An arginine on one strand of the target, a NIPSNAP domain-containing protein from Chloroflexota, hydrogen-bonded to the C-terminal backbone of a 65-residue, three-helix minibinder. All structures and binding outcomes described here were computed, and none was measured.

Target sequence: MTPSTTTPQHTQESPVIHEFRTYDLKPGSIGAYIHRVADVIEERQKLSPLVGYFYTEIGRLNRVLHIWQYDSVEHRNEMRAAAVAGGNWPPKTHELIEHQYSEIFVPATFLPPLEIERKIGPIFEMRAYTLQPQTTPAWMEAWGQKIKERMELSQPVGIWTSELGQLNRWWHMWSYESWEHRTEARKKFAEIGWPPSSGSLPMAQENMLYNAMPFSPVQ

Starting binder: GMTKEELKRELEEAMREAEEIDKDIKSEKNQRNKEILKERLKEIVLQIGGDPELQQMYLKVLHTL

Co-folded model of the target and the binder:
Amino acid sequence: MTPSTTTPQHTQESPVIHEFRTYDLKPGSIGAYIHRVADVIEERQKLSPLVGYFYTEIGRLNRVLHIWQYDSVEHRNEMRAAAVAGGNWPPKTHELIEHQYSEIFVPATFLPPLEIERKIGPIFEMRAYTLQPQTTPAWMEAWGQKIKERMELSQPVGIWTSELGQLNRWWHMWSYESWEHRTEARKKFAEIGWPPSSGSLPMAQENMLYNAMPFSPVQ
Amino acid sequence: GMTKEELKRELEEAMREAEEIDKDIKSEKNQRNKEILKERLKEIVLQIGGDPELQQMYLKVLHTL
């Protein structure tokens, strides 16, 4: 016998992926969009977890963002095919949409696993950085050391790094219970050393304020 | 180019502007001011180099916007 025949019993499970779907709608379409998604979203959520479903308040107007968790790209493909085969997906929104984008992100390693249904809003602020190449590990380490202190001020919906699509993205969405809460939290950043130093600067930054849609599990 | 002291003064002013913008970020005036400030920050970042103090000042402004 070959004594080296060792079947791997386990590989480290790959991290979950989050698919970000970003849609730019025709002006004036958000109300119709919400109603049409509402008709079908409950059945769709039985197939894979919805992380959150948002539309812009400030930033790129008429933009929708919805985020889905999957175990892998293969799992994502299977669940989306099943949704179409079930006959209720996609929602009847094609005429409202001018552009659609899909990108794959991975949640930051220092965050806990996805929690179903969180009441942490209603204010959601996405901050979207583009990092210099090869600097993400240092950002992960630096933010991991300070995240507990930052979470005492308000909760993240998530913190993500890019996996497929535009590379070197560091996206982080934070929640606040009110504008007053946001103001008070941000006054305390200096006390806790936020943002932490990662040894590099981002190359680009955008931010958007989002409203959660009525059926978003994060509210 | 700008000296380190000039860059520090620019970043301190940028921080004050970012804080004013943050007080009412839904305002159209403040959204315009934010875009103007972001353009100024692009010029500043080219001159910071590897100076850790200037980098941290820049990052704080960027995070406030």
């Amino acid at each position: 016998m070959t004594p080296s025949t060792t079947t791997p019993q386990h590989t480290q499970e790959s991290p979950v992926i989050h698919e970000f779907r970003t849609y730019d709608l025709k002006p004036g379409s958000i109300g119709a969009y919400i109603h049409r998604v509402a008709d079908v979203i409950e059945e769709r959520q039985k197939l894979s977890p919805l992380v959150g479903y948002f539309y812009t308040e400030i930033g790129r107007l008429n933009r929708v963002l919805h985020i889905w968790q999957y175990d892998s790209v293969e799992h994502r493909n299977e669940m989306r095919a099943a949704a179409v085969a079930g006959g209720n997906w996609p929602p009847k929104t094609h005429e409202l949409i001018e552009h659609q984008y899909s990108e794959i992100f991975v949640p930051a390693t220092f965050l806990p696993p996805l929690e179903i249904e969180r009441k942490i809003g209603p204010i959601f602020e996405m901050r979207a950085y583009t990092l210099q190449p090869q600097t993400t590990p240092a950002w992960m380490e630096a933010w991991g050391q300070k995240i507990k202190e930052r979470m005492e001020l308000s909760q993240p919906v998530g913190i993500w790094t890019s996996e497929l699509g535009q590379l070197n993205r560091w996206w982080h969405m934070w929640s606040y219970e009110s504008w007053e809460h946001r103001t008070e939290a941000r006054k305390k950043f200096a006390e806790i050393g936020w943002p932490p130093s990662s040894g590099s600067l981002p190359m680009a930054q955008e931010n958007m304020l989002y409203n959660a849609m009525p059926f978003s599990p994060v509210q | 180019g700008m000296t380190k002291e000039e860059l520090k003064r620019e970043l301190e002013e940028a921080m004050r502007e970012a804080e004013e913008i943050d007080k009412d970020i839904k305002s159209e005036k403040n959204q315009r001011n934010k875009e103007i400030l972001k353009e100024r920050l692009k010029e500043i970042v080219l001159q910071i180099g590897g100076d850790p103090e200037l980098q941290q000042m820049y990052l704080k402004v960027l995070h406030t916007l």

Besides that arginine, Arg127, the target offered Arg182 and Arg186 to the binder's first helix, Ile58 and Trp179 to the following loop, and Tyr129, Pro195, Leu201 and Pro202 to the third helix. Each step modified the incumbent, the best binder so far.

Step 1 put lysine in place of Leu62, which lay against target Pro202 and Gln205. The predicted change in binding was a decrease. No reliable complex emerged, perhaps because a charge is costly to bury there.

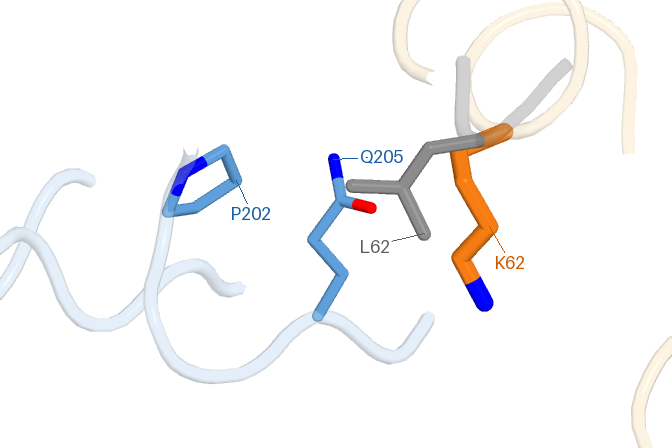
Lysine in place of Leu62 near target Pro202 and Gln205, with the old side chain gray, the new one orange and target residues blue. These views use one predicted model apiece and draw its polar contacts as dashes; a bond that most other predictions lack is treated as absent in the text.

Step 2 put arginine in place of both Lys26, which contacted target Glu57, Ile58 and Trp179, and Lys38, which grazed target Gln205 and Glu206. The pair was predicted to benefit binding and was kept. Arg26 lost the Glu57 salt bridge, while Arg38 hydrogen-bonded to target Gln205 and Asn207, a plausible but unisolated source of the gain.

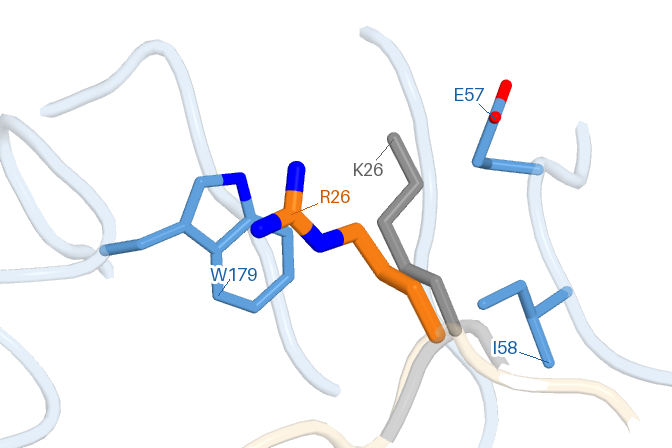
Arginine in place of Lys26, with target Glu57, Ile58 and Trp179.

Step 3 put glycine in place of Asp22, salt-bridged to target Arg182 and Arg186, and isoleucine in place of Leu62. Modelled affinity probably sank below the incumbent's. The salt bridges and position 62's packing on target Pro202 disappeared, and either loss could be responsible.

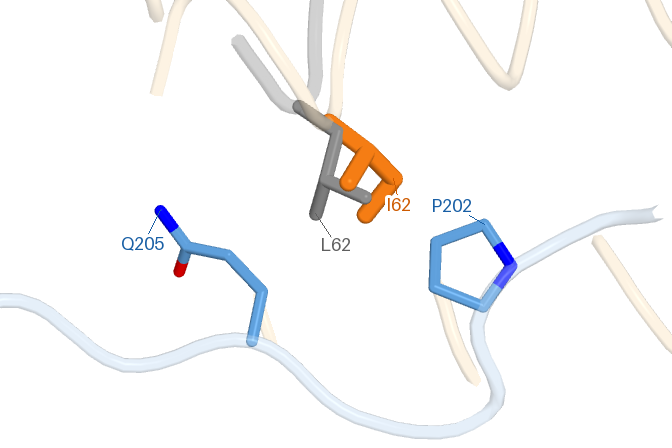
Isoleucine in place of Leu62, with target Pro202 and Gln205.

Step 4 put aspartate in place of Ile25, a loop residue resting on target Trp179 and Leu209, and arginine in place of Leu62. Predicted binding fell sharply. The binder could not be placed with confidence, plausibly because both substitutions brought charge into nonpolar contacts.

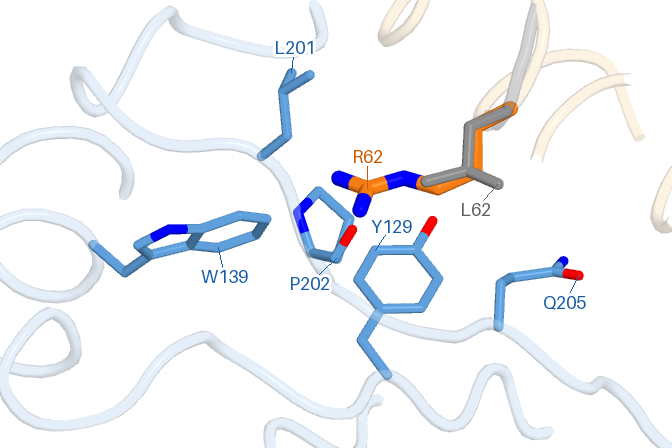
Arginine in place of Leu62, overlaid on the earlier pose, with target Tyr129, Trp139 and Pro202.

Step 5 put glutamate in place of Ile25 and tryptophan in place of Ile48, which met target Leu201 from the second helix. The pair was predicted to be highly detrimental. No dependable pose resulted, and either charge or bulk may have interfered.

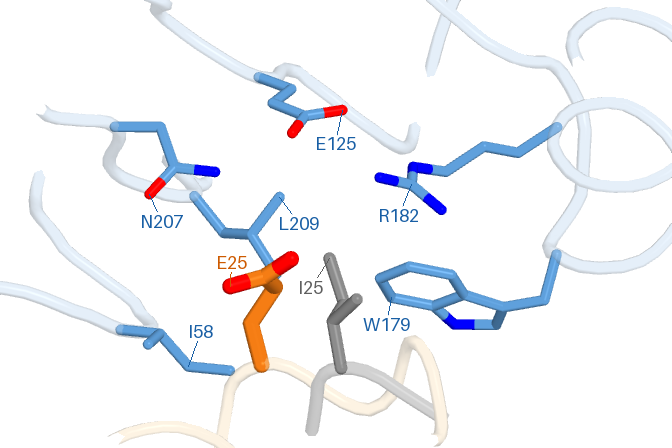
Glutamate in place of Ile25, overlaid on the earlier pose, with target Glu125, Trp179 and Leu209.

Step 6 put tryptophan in place of Gln55, which touched target Leu201, and serine in place of the terminal Leu65, which only brushed target Arg127, Arg186, Gln205 and Asn207. Computed affinity probably dropped far below the incumbent's. The pose was uncertain, and neither substitution could be singled out.

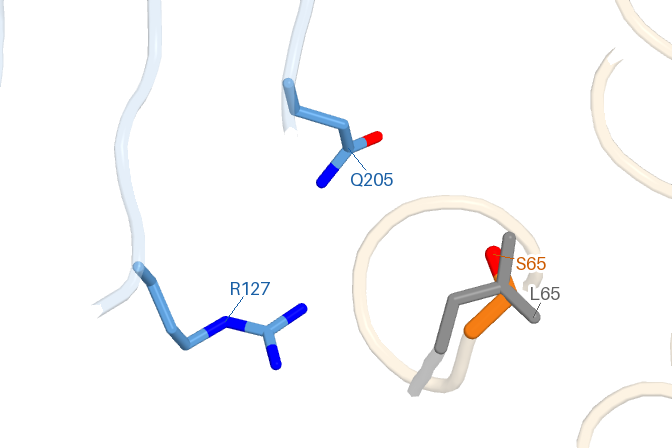
Serine in place of Leu65, with target Arg127 and Gln205.

Step 7 put leucine in place of the salt-bridging Asp22 and proline in place of Leu65. A large decrease in binding was predicted, with no reliable complex. Leucine cannot pair with arginine's charge and proline restricts the backbone, so both may have contributed.

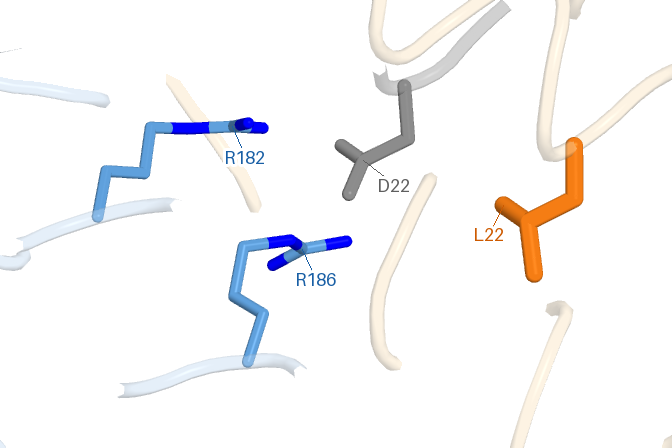
Leucine in place of Asp22, overlaid on the earlier pose, with target Arg182 and Arg186.

Step 8 put glutamate in place of Arg26, which lay on target Ile58 and Trp179, and aspartate in place of Leu65. These were predicted to harm binding severely. The pose was unresolved, leaving repulsion between binder Glu26 and target Glu57 only a possibility.

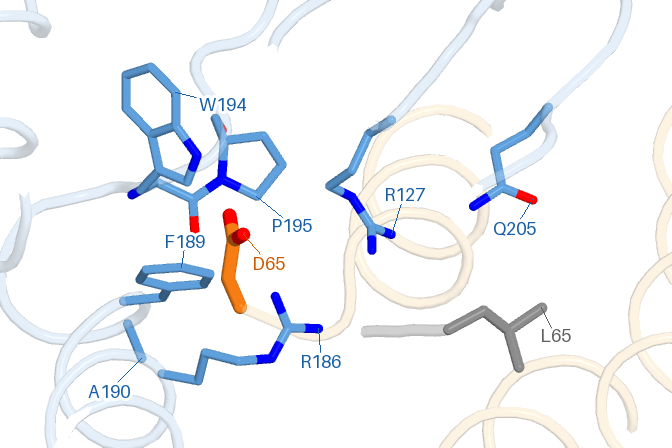
Aspartate in place of Leu65, overlaid on the earlier pose, with target Arg127, Arg186 and Gln205.

Step 9 put glutamine in place of Leu65 alone. Predicted affinity probably fell far below the incumbent's, again without a trustworthy pose. Leucine's light contacts did not explain this, but its loss may also have mattered in the preceding three steps.

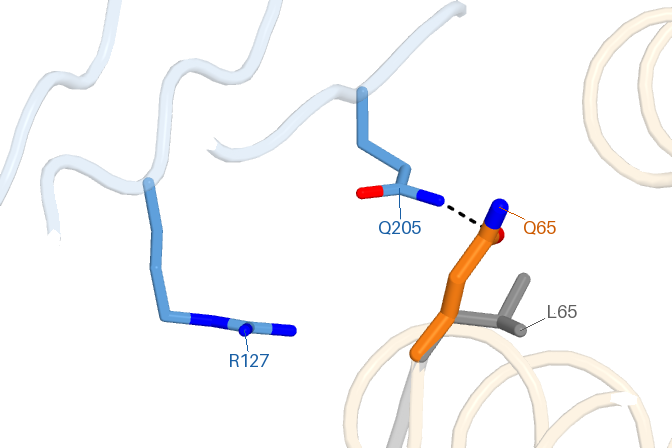
Glutamine in place of Leu65, with target Arg127 and Gln205.

Step 10 put phenylalanine in place of both Leu62 and His63; the histidine had hydrogen-bonded to target Tyr129 and touched target Trp143 and Pro195. Predicted binding increased greatly, and both were carried forward. Phe62 packed against target Tyr129, Pro202, Ala204 and Gln205, and Phe63 against target Tyr129, Trp139 and Pro195. The rings likely filled this largely nonpolar surface better, although their separate contributions were unknown.

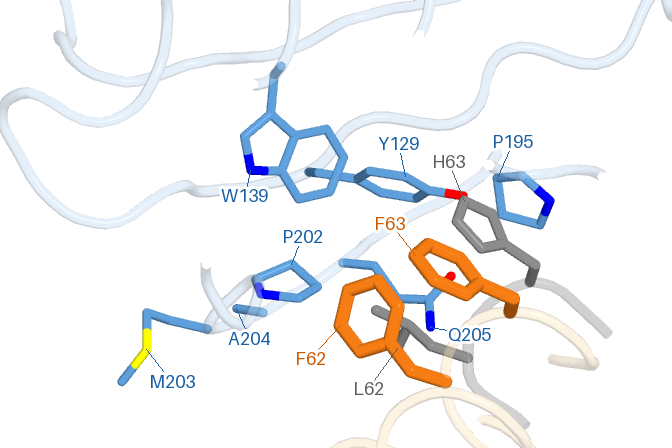
Phenylalanine in place of Leu62 and His63, with target Tyr129, Trp139, Pro195 and Pro202.

Step 11 put tyrosine in place of the new Phe63. This was predicted to be neutral and was not adopted. The ring kept target Tyr129 and Pro195 but left Trp139, suggesting that this last contact was dispensable.

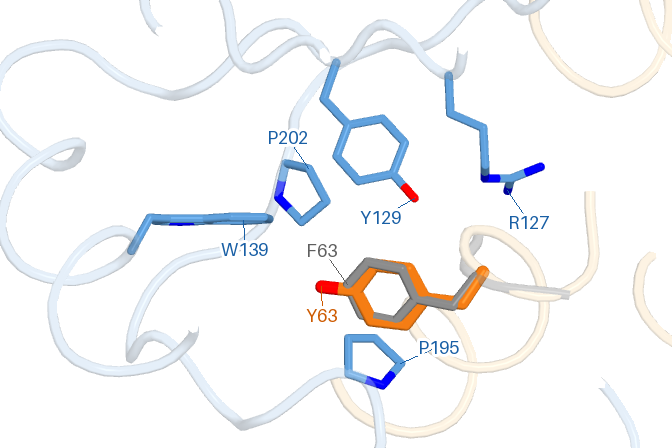
Tyrosine in place of Phe63, with target Tyr129, Trp139 and Pro195.

Step 12 put tyrosine in place of Leu59, which sat on target Leu201 and Pro202. Modelled affinity probably fell below the incumbent's. Tyrosine kept both contacts and added a hydrogen bond to the backbone of target Ser200, so the contacts did not explain the decline.

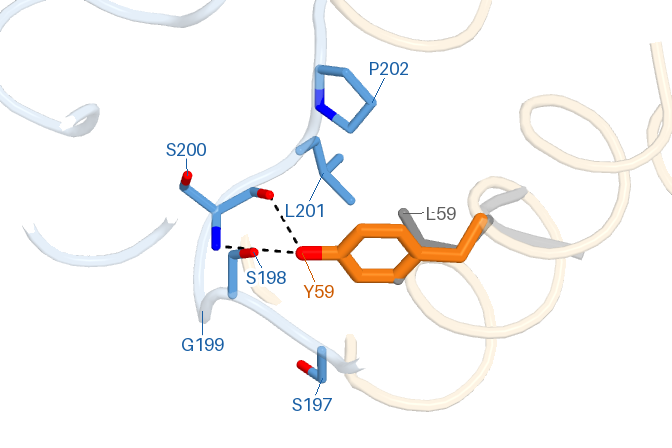
Tyrosine in place of Leu59, with target Ser200, Leu201 and Pro202.

Step 13 put isoleucine in place of Arg38, hydrogen-bonded to target Gln205 and Asn207, and valine in place of Leu65, whose backbone now bonded to target Arg127. Essentially no change in binding was predicted, and the incumbent stayed. Ile38 touched Gln205, and Val65 made only glancing contact. Relief of repulsion between binder Arg38 and target Arg127 may have offset the lost hydrogen bonds.

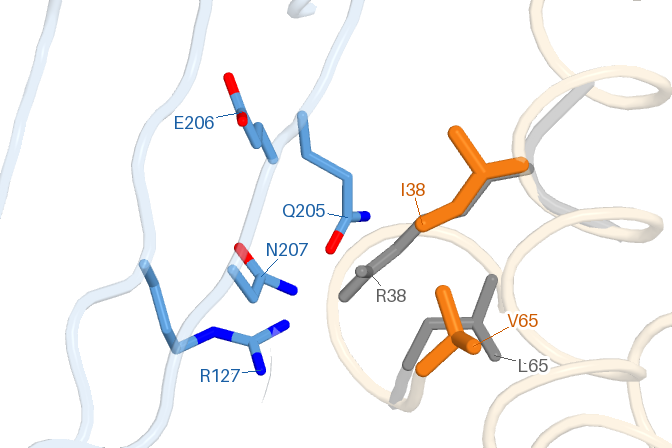
Isoleucine in place of Arg38 and valine in place of Leu65, with target Arg127, Gln205, Glu206 and Asn207.

Step 14 put alanine in place of Lys34, a second-helix residue hydrogen-bonded to target Asn207. The substitution was predicted to be beneficial and was retained. Ala34 made no lasting contact, but binder Leu65 settled on target Gln205, and binder Arg38 drew away from target Arg127, Glu206 and Asn207. Less positive charge near Arg127 may have helped.

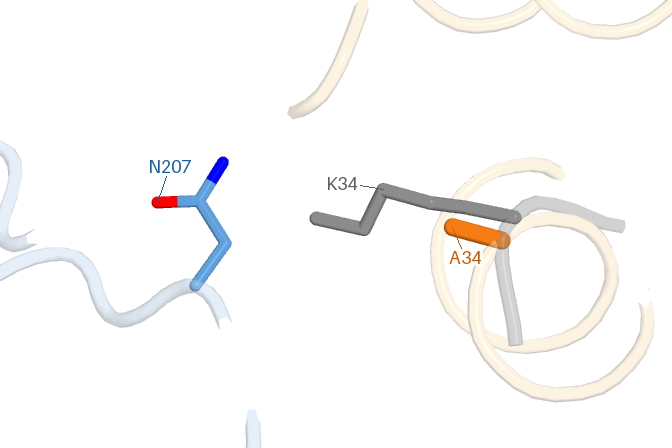
Alanine in place of Lys34, with target Asn207.

Step 15 put glutamate in place of Val45, which rested on target Leu201 and Met203, and methionine in place of Phe63. Computed affinity probably sank far below the incumbent's. Glu45 scarcely reached the target, while Met63 still lay among its aromatic residues. Charge at a nonpolar patch, loss of the ring, or both could account for this.

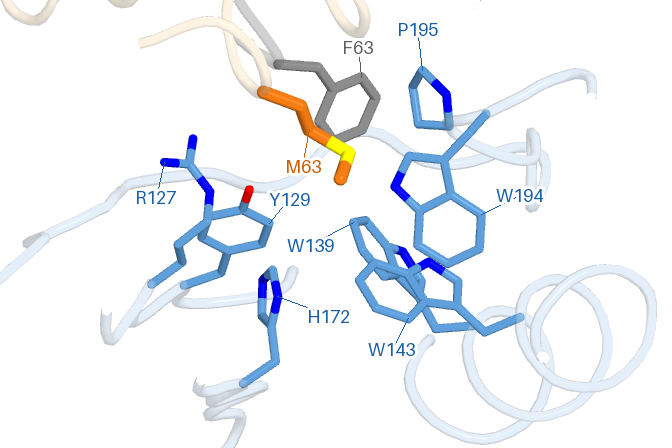
Methionine in place of Phe63, with target Tyr129, Trp139, Trp143, Trp194 and Pro195.

Step 16 put leucine in place of Lys42, which touched target Ala204, and histidine in place of Phe62. Predicted binding decreased steeply. Leu42 added target Met203, while His62 left Ala204 and hydrogen-bonded to target Gln205 and the Met203 backbone. Those bonds may not have repaid burial of a polar ring, though histidine was not tested alone.

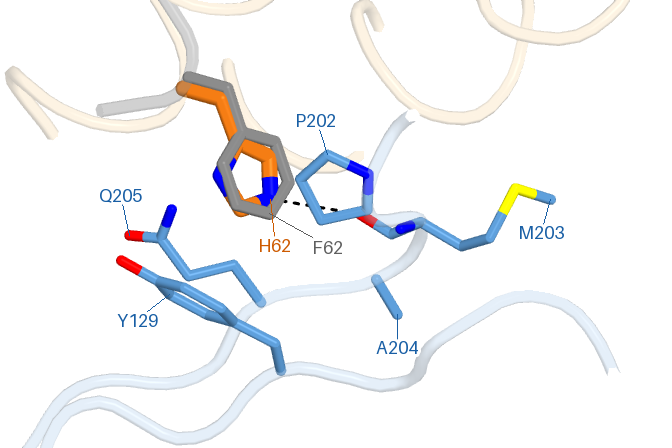
Histidine in place of Phe62, with target Tyr129, Met203, Ala204 and Gln205.

Step 17 put valine in place of Gln55, beside target Leu201, and glutamine in place of Phe62. The pair was predicted to be strongly detrimental. No credible pose emerged; lost aromatic packing and valine's weak helix preference were both possible causes.

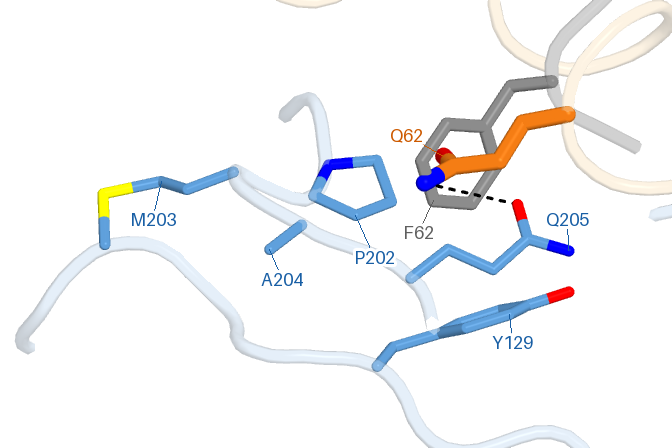
Glutamine in place of Phe62, with target Tyr129, Pro202 and Gln205.

Step 18 put methionine in place of Glu17, which had no persistent target contact, and lysine in place of Arg38, hydrogen-bonded to target Gln205. Predicted affinity probably stayed level with the incumbent's, and neither was kept. Met17 remained off the interface and Lys38 touched Gln205 without the bond, suggesting that it mattered little.

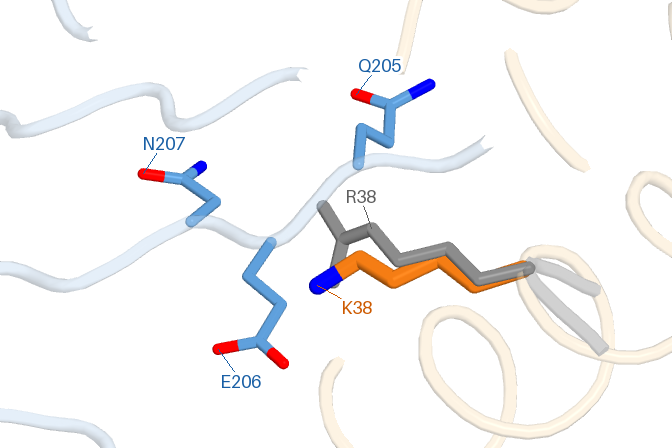
Lysine in place of Arg38, with target Gln205, Glu206 and Asn207.

The best design came from step 14 and carried Arg26, Ala34, Arg38, Phe62 and Phe63. Its interface was modelled with confidence, and it was predicted to bind far better than the start.

Final binder: GMTKEELKRELEEAMREAEEIDKDIRSEKNQRNAEILRERLKEIVLQIGGDPELQQMYLKVFFTL

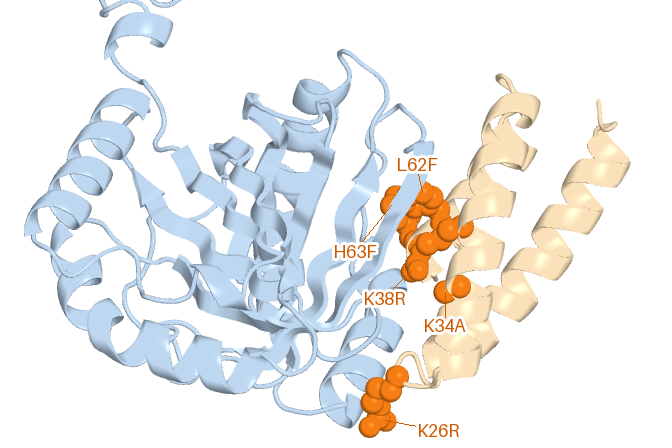
The final complex, with the target pale blue, the binder pale orange and side chains that differ from the start as orange spheres.

Overall, the predictions favored nonpolar aromatic rings at binder positions 62 and 63, against target Tyr129, Pro195 and Pro202, with tyrosine tolerated at 63. They favored an aliphatic residue at 65, leucine over tyrosine at 59, and alanine over lysine at 34, while position 38 appeared permissive. On the weaker evidence of paired substitutions, they also favored aspartate at 22 facing target Arg182 and Arg186, isoleucine at 25 and arginine at 26 on target Trp179, and aliphatic residues at 45 and 48 on target Leu201. They disfavored polar or charged side chains at binder positions 62 and 65 and, less certainly, acidic ones at 25, 26 and 45.